# Side-chain changes in a nanobody modelled against a beta/gamma crystallin domain

Target, a beta/gamma crystallin 'Greek key' domain-containing protein from Conidiobolus coronatus: MKFILILPTLITSLSSRHLERRADGDTLSLYEHSSYNGREWKFTPRIFCKTLDGDARNQASSAHWRVKAPRNFKVQFYTEDNCRGNMKEWPGDQRYEDQPSNFGADGINDVIKSFRLVQQD

Starting binder, a 124-residue nanobody (VHH): QVQLQQSGGGLVQAGGSLRLSCAASGRIESIRAMGWFRQAPGKEREFVGGITASTGFITYADSVRGRFTISRDDAKATVYLQMNSLKPEDTAVYYCATDLRVRVGGRLVDEVIWGQGTQVTVSS

Predicted structure:
């Protein structure tokens, strides 16, 4: 009983600590200004296209994310709804400091309408 | 063409569990991902979770993480949504969806095919 309770408790504790390490979860933020400044809009990155339907639509100048996807996944930003139109992408595991700080330099400033997390094959 | 057949759903008390199924048929090799969305009365349809076809990578919405589990049976081309610790706010019509890569004319485009929907009602 003690070892069984310890094992489930240990597993529960390890799961809680793993959940605690994942408490931030996968996130993607769009920012109104370059260099991650201005208003911030937070999303859960997902493998289905997210069309922006609120204040973030056509307003993003930079983006930051934490995504625990495999190395062959990309974060894609699109200039039309439903992940259509022109697209720019970054590795999902791109180093935080190397993520897009100036969409103007990427040619998609203030025209982003949708995004997704996609496995590249 | 891909067709989706949903099953499961119904009425359950808070704290209870339900399991939804979504079986795909037709040209299933064109499926890139399968997933679940839900729409509560007066709200927009929202993503619940999904799984990639090739590697089985799974993502969840924050509101269901830790309570819902997605799994698949590749032999049956079926994806499951196990819903545990259900809350009244989980009450919605649940839709299975597939993300397809299809050719329309000379272009490859992405298309989402939806299941018919099933009602899940969680009573307090």
């Amino acid at each position: 009983m003690k070892f069984i309770l310890i094992l489930p408790t240990l597993i529960t504790s390890l799961s809680s600590r793993h959940l605690e390490r994942r408490a931030d979860g996968d996130t993607l933020s769009l920012y109104e200004h370059s260099s991650y400044n201005g208003r911030e809009w937070k999303f859960t990155p997902r493998i289905f296209c997210k069309t922006l339907d609120g204040d973030a639509r056509n307003q993003a100048s930079s983006a930051h994310w934490r995504v625990k996807a495999p190395r062959n996944f990309k974060v894609q930003f699109y200039t039309e709804d439903n992940c259509r139109g022109n697209m720019k992408e970054w590795p999902g595991d791109q180093r935080y400091e190397d993520q897009p700080s100036n969409f103007g330099a990427d040619g998609i400033n203030d025209v982003i309408k949708s995004f997704r997390l996609v496995q590249q094959d | 063409q891909v067709q989706l057949q949903q099953s499961g759903g119904g009425l359950v008390q808070a704290g209870g569990s339900l399991r939804l199924s979504c079986a795909a048929s037709g040209r299933i090799e064109s499926i890139r991902a399968m997933g679940w969305f839900r729409q509560a009365p007066g709200k927009e349809r929202e993503f619940v979770g999904g799984i990639t076809a090739s590697t089985g990578f799974i993502t969840y919405a924050d509101s269901v993480r830790g309570r819902f589990t997605i799994s698949r049976d590749d032999a049956k081309a079926t994806v499951y949504l196990q819903m545990n610790s259900l809350k009244p706010e989980d009450t919605a019509v649940y839709y299975c969806a597939t993300d397809l890569r299809v050719r329309v004319g000379g272009r490859l485009v992405d298309e989402v095919i939806w299941g018919q929907g099933t009602q899940v009602t969680v009573s307090s």

The site combined loops and strands of the target. In the starting model, the target's R46, I47 and F48 loop rested against binder residues A33, F37, F47, T52, A97 and D99. In CDR2, S54 and T55 hydrogen-bonded to target Q119, and F57 lay against target A69, P70 and F73. In CDR3, D110 formed a salt bridge with target R116 and a backbone hydrogen bond with target R84. The binder's R32 and R101 sat near the like charge of R116.

All structures, and every verdict on binding, came from computation rather than measurement. Residues were numbered sequentially along each chain, without an antibody numbering scheme. All changes were made in the binder, and each mutant was built from and compared with the reference, the best design up to that point.

## A33→L + G50→A + T59→S

As a variant of the reference, A33→L + G50→A + T59→S was predicted to be a much weaker binder. No reliable complex emerged, so only the old contacts could be read. A33 in CDR1 had sat against target I47 and F48. In CDR2, G50 had grazed I47, and T59 had grazed R46 and I47. Branched leucine and an added methyl at position 50 may have crowded this loop, but the changes were not tested separately.

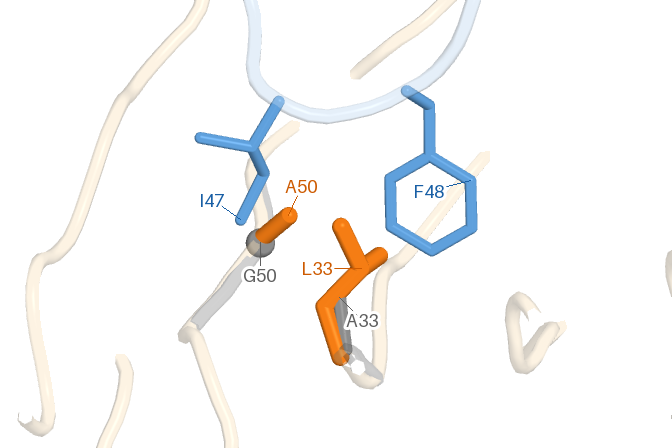
A33→L and G50→A near target I47 and F48, with the mutant overlaid on the earlier pose, old side chains in gray, new ones in orange and target residues in blue. Here and below, any dashes link polar atoms that lie close in one sampled model; only those that persist from model to model count as bonds in the text.

## I28→T + A53→V + R101→E

For the I28→T + A53→V + R101→E mutant, the predicted affinity declined sharply, and its placement on the target was uncertain. Neither I28 in CDR1 nor A53 in CDR2 had made a lasting target contact. Reversing the charge at CDR3 position 101 might in principle have eased repulsion from target R116. The old contacts did not explain the loss.

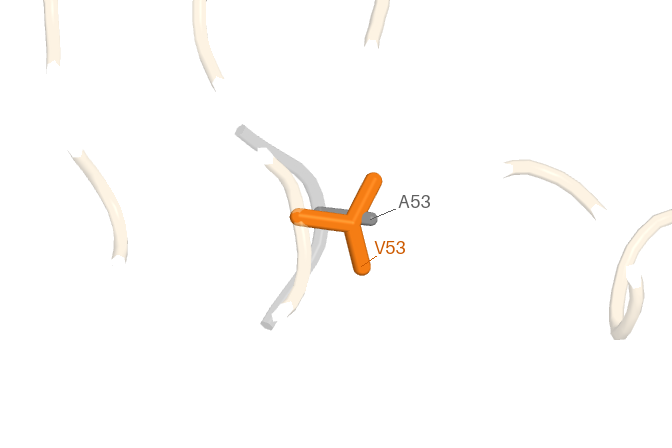
A53→V overlaid on the earlier pose, with no target residue near enough to be drawn.

## R32→N + T98→R + D99→P

The R32→N + T98→R + D99→P form was expected to grip the target far less tightly, and it could not be placed reliably. It removed a CDR1 charge near target R116 but added a long, charged side chain at position 98, which had only skimmed target F48. D99 had rested against F48, and proline there may have distorted the base of CDR3 by restricting the backbone.

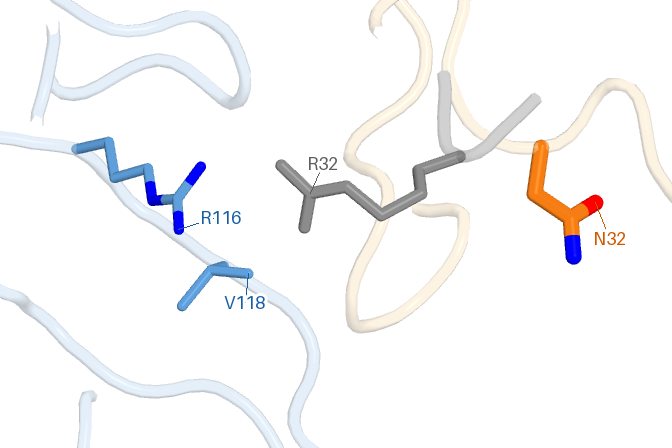
R32→N overlaid on the earlier pose, near target R116 and V118.

## R32→K + G50→N + T59→S

The modelled complex with the R32→K + G50→N + T59→S mutant was much weaker than that of the reference, and its geometry was uncertain. Lysine preserved the positive charge near target R116. Asparagine put a polar side chain beside hydrophobic target I47, where glycine had none, and serine again removed the methyl of T59. Disturbance around I47 was a plausible cause, though not one traceable to either CDR2 change alone.

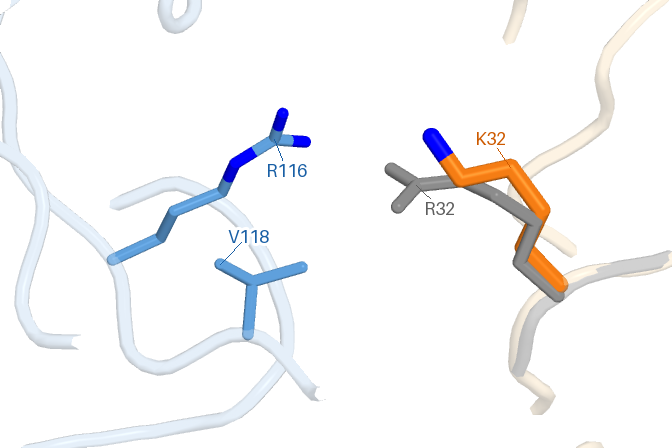
R32→K overlaid on the earlier pose, near target R116 and V118.

## G50→R + S54→D + D110→E

The G50→R + S54→D + D110→E mutant was expected to show far weaker binding than the reference, and it gave no dependable arrangement. Arginine brought bulk and charge next to target I47. Aspartate replaced the hydroxyl-bearing S54, a hydrogen-bond partner of target Q119, while glutamate lengthened the acid that had paired with target R116. Any of these could have upset the fit.

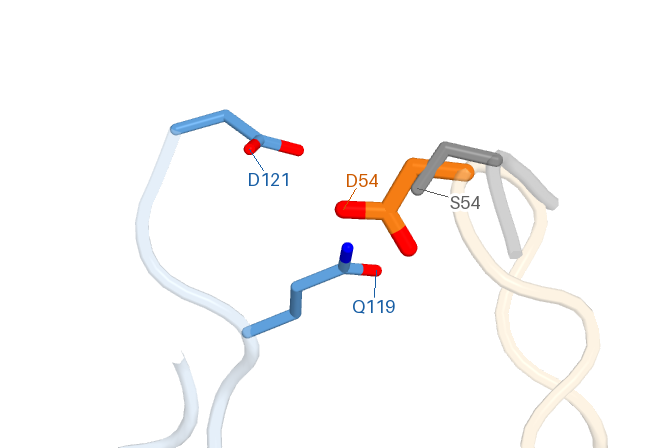
S54→D overlaid on the earlier pose, near target Q119 and D121.

## G35→F + S54→N + A97→L

Modelling of G35→F + S54→N + A97→L indicated severely impaired binding, with no trustworthy complex. G35 in CDR1 had brushed target F48, and A97 in CDR3 had lain against it. Enlarging both probably took up the space that the target's ring needed. Asparagine at position 54 could still form hydrogen bonds, but whether it reached target Q119 was unknown. The starting design remained the reference.

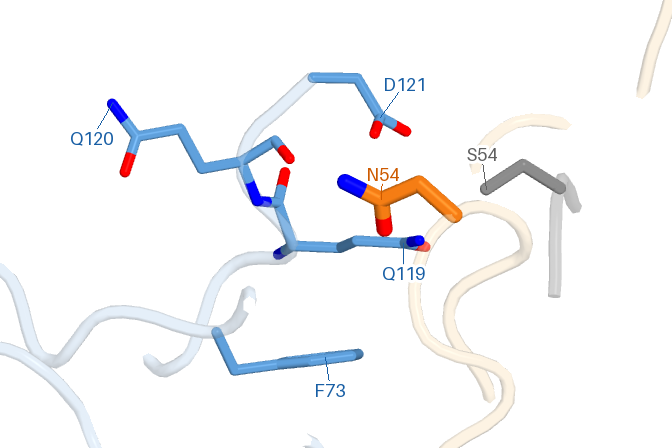
S54→N overlaid on the earlier pose, near target F73, Q119, Q120 and D121.

## I51→A + D110→W

As a variant of the reference, I51→A + D110→W was predicted to be a much stronger binder. CDR2 position 51 made only glancing contact with target I47 before and after. At position 110, tryptophan gave up the salt bridge to target R116 but kept the backbone hydrogen bond to R84. It also hydrogen-bonded to target Y78 and lay against R116 and V118.

An indole offers both a hydrogen-bond donor and a broad face for arginine and valine side chains, which plausibly suited this strand surface. The binder also moved somewhat, and its R32 and R101 no longer sat close to R116. The contacts pointed to W110 as the main contributor, although it was not tested alone. Both changes were carried forward into a new reference.

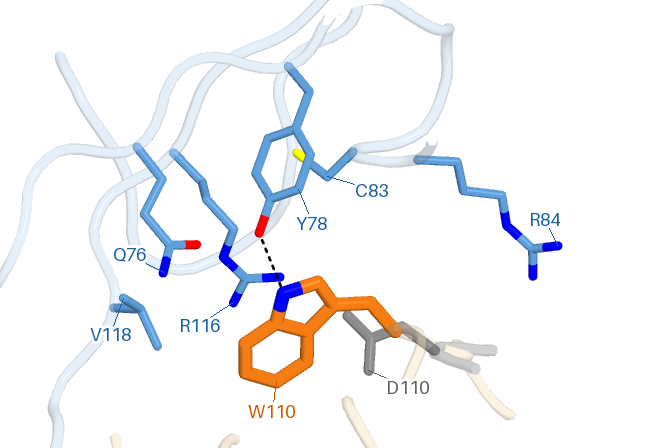
D110→W among target Q76, Y78, C83, R84, R116 and V118.

## W110→D + V112→I

For the W110→D + V112→I mutant, the computed affinity fell steeply. Aspartate recovered the salt bridge to target R116 but lost the hydrogen bonds to Y78 and R84 and the close fit against R116 and V118. The binder shifted, returning its R32 to the vicinity of R116. In CDR3, I112 made fuller contact with target F48 than valine had, which apparently did not compensate.

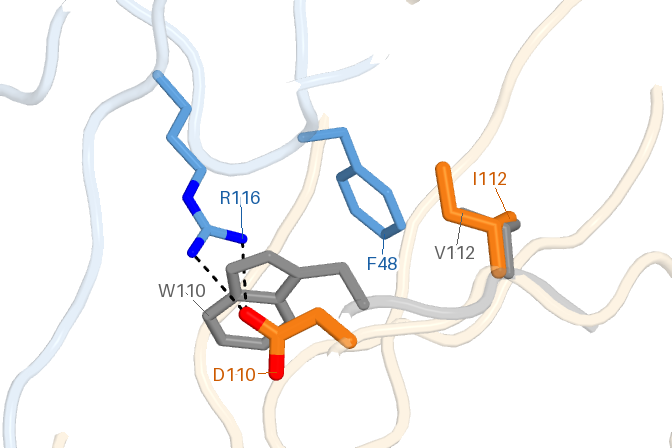
W110→D and V112→I near target F48 and R116, with the old binder overlaid on the new pose.

## S54→G + D99→E + W110→D

The S54→G + D99→E + W110→D form was predicted to hold the target far less tightly. Glycine lost the hydrogen bond to target Q119, and D110 again had only its salt bridge to R116. E99 preserved what D99 did in the reference, touching target F48 and pairing with R116.

The binder settled differently. Its R32 and T59 gained hydrogen bonds to the backbone of target Q119 and P45, respectively, and its F57 reached target V67. These additions seemingly counted for less than the losses at positions 54 and 110.

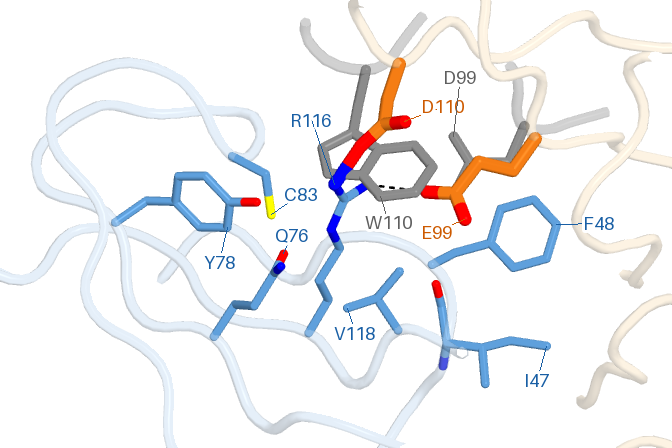
W110→D and D99→E near target I47, F48, Q76, Y78, C83, R116 and V118.

## I28→T + W110→D

The modelled complex with the I28→T + W110→D mutant bound less tightly than that of the reference. Position 28 stayed out of steady contact with the target. In a shifted pose, D110 paired with target R116 and retained the backbone hydrogen bond to R84, but lacked the indole's contacts with Y78 and V118. Keeping the R84 bond may have made this decline milder than in the preceding two mutants.

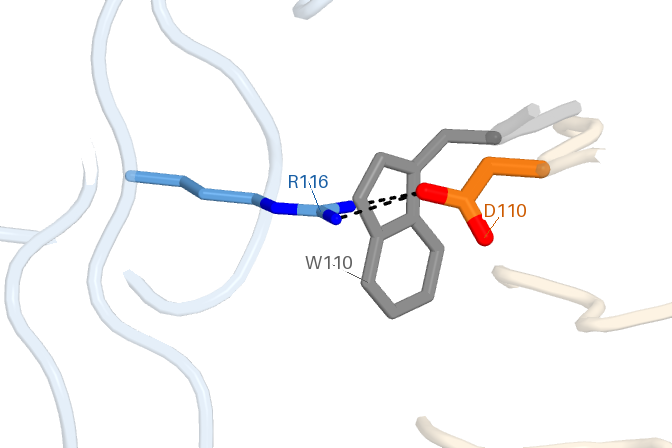
W110→D near target R116, with the old binder overlaid on the new pose.

## A33→N + A51→L + D99→L

The A33→N + A51→L + D99→L mutant was expected to bind far more weakly than the reference, and it adopted a different binding mode. L51 pressed against target I47, but position 33 left I47 and F48 to contact target L19 and hydrogen-bond to its backbone. L99 lay against target S16 and L19, having lost both F48 and the salt bridge to R116. Removing that acid may have helped unseat the binder, although the combined changes prevented a firm assignment.

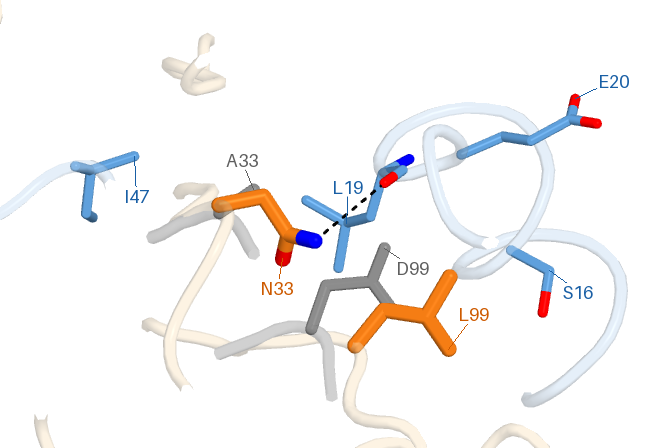
D99→L and A33→N near target S16, L19, E20 and I47, with the old binder overlaid on the new pose.

## F57→V + D99→N + V109→Y

Modelling of F57→V + D99→N + V109→Y indicated greatly impaired binding and yielded no reliable placement. F57 had spanned target I47, A69, P70 and F73, a hydrophobic patch that valine was probably too small to cover. Asparagine kept the shape of D99 without the charge needed for its salt bridge to target R116. Tyrosine added bulk in CDR3 where V109 had just reached target R84.

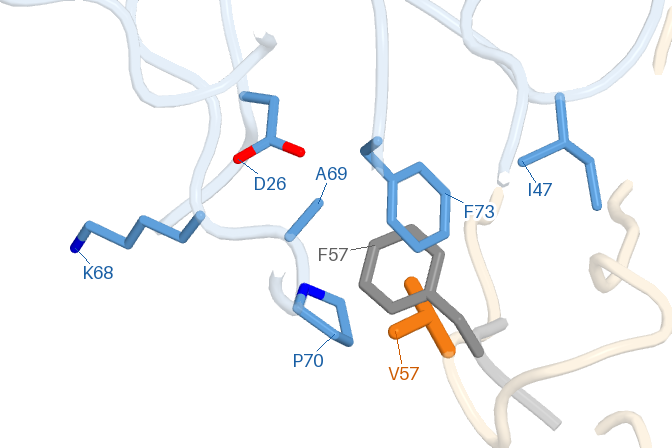
F57→V overlaid on the earlier pose, near target D26, I47, K68, A69, P70 and F73.

## A51→I + S54→A + W110→D

As a variant of the reference, A51→I + S54→A + W110→D was predicted to be a weaker binder. Position 51 still only grazed target I47, and A54, lacking a hydroxyl, no longer hydrogen-bonded to target Q119. D110 traded the indole's contacts for a salt bridge to R116 while keeping the backbone bond to R84.

As the binder shifted, its T52 lost a hydrogen bond to Q119, its D99 lost the salt bridge to R116, and its R32 again approached R116. Weakening at both Q119 and the tryptophan's site probably explained the decline. The reference remained the I51→A + D110→W design.

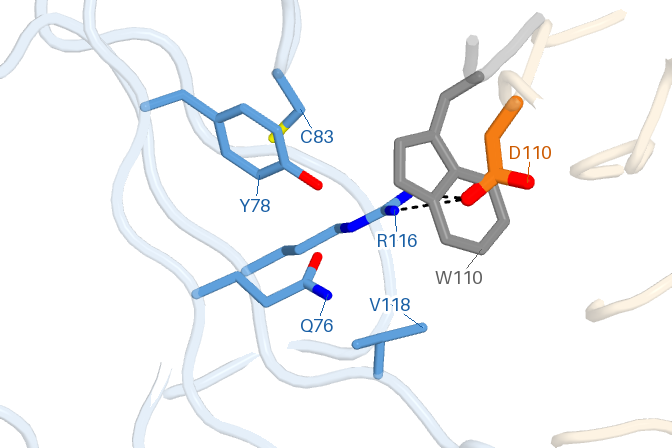
W110→D near target Q76, Y78, C83, R116 and V118.

## A33→N + I58→T + T59→W

For the A33→N + I58→T + T59→W mutant, the predicted affinity improved. This time N33 stayed against target I47 and F48 and added a hydrogen bond to the backbone of I47, as an amide can and a methyl cannot. In CDR2, T58 came into light contact with target L19 and E20. W59 lay against target I47, A69, F73 and L117, a hydrophobic surface that threonine had hardly reached.

The binder's R32 also gained a hydrogen bond to the backbone of target Q119, and its V109 closed against target R84. No single change could be credited. All three were carried forward into a new reference.

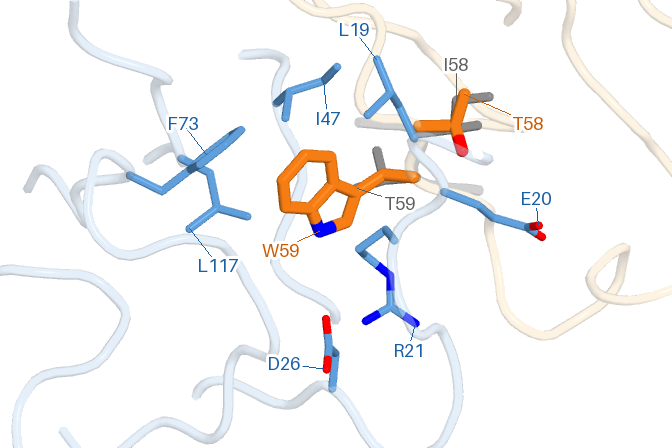
T59→W and I58→T near target L19, E20, R21, D26, I47, F73 and L117.

## E29→D + A51→I + W59→T

The E29→D + A51→I + W59→T form was predicted to grip the target more tightly. CDR1 position 29 made no lasting contact with either acid, and position 51 continued to skim target I47. With a shift of the binder, T59 gave up the tryptophan's hydrophobic contacts, rested against target R46 and hydrogen-bonded to the backbone of I47.

The smaller, polar residue may have let this loop seat better. The result also suggested that neither A51 nor W59 had been essential to the earlier gains. This mutant became the reference.

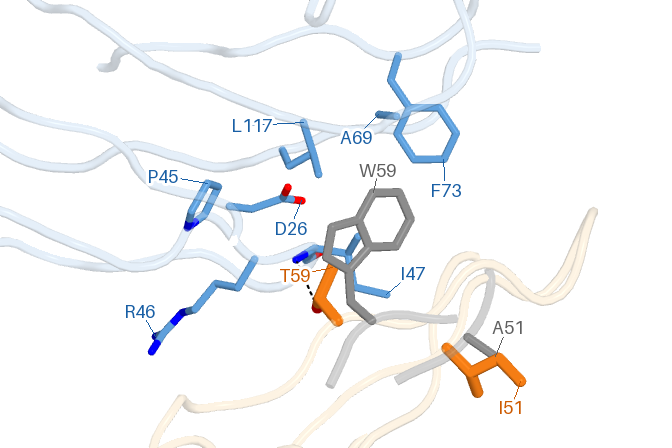
W59→T and A51→I near target D26, P45, R46, I47, A69, F73 and L117.

## The resulting design

The best design overall was the last mutant: QVQLQQSGGGLVQAGGSLRLSCAASGRIDSIRNMGWFRQAPGKEREFVGGITASTGFTTYADSVRGRFTISRDDAKATVYLQMNSLKPEDTAVYYCATDLRVRVGGRLVWEVIWGQGTQVTVSS

It differed from the start by E29→D + A33→N + I58→T + D110→W. Its predicted binding was far stronger, and its interface was modelled with confidence.

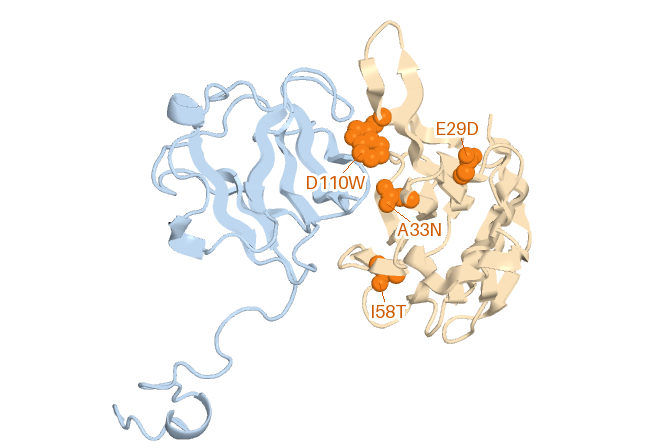
The whole final complex, with the target in pale blue, the binder in pale orange and side chains that differ from the start as orange spheres.

## What the predictions favored

On the target's strands, the predictions favored tryptophan at binder position 110, hydrogen-bonded to Y78 and R84 and lying against R116 and V118. Every mutant that restored aspartate there fared worse, despite regaining a salt bridge. In the best design, D99 supplied the counter-charge to R116 while also touching target F48.

Around the target's R46, I47 and F48 loop, they favored a close fit with hydrogen bonds to the backbone, supplied by binder N33 and T59. Framework F37 and F47 provided aromatic contact, and D62 hydrogen-bonded to target T44. In CDR2, F57 covered the hydrophobic patch at target I47, A69, P70 and F73, while the small, hydroxyl-bearing T52, S54 and T55 engaged target Q119.

The predictions argued against enlarging binder G35, G50 or A97, shrinking F57, replacing S54 or removing the charge of D99. These changes were only ever made in combination, so the cautions were firmest for the repeatedly varied positions 50, 54 and 99.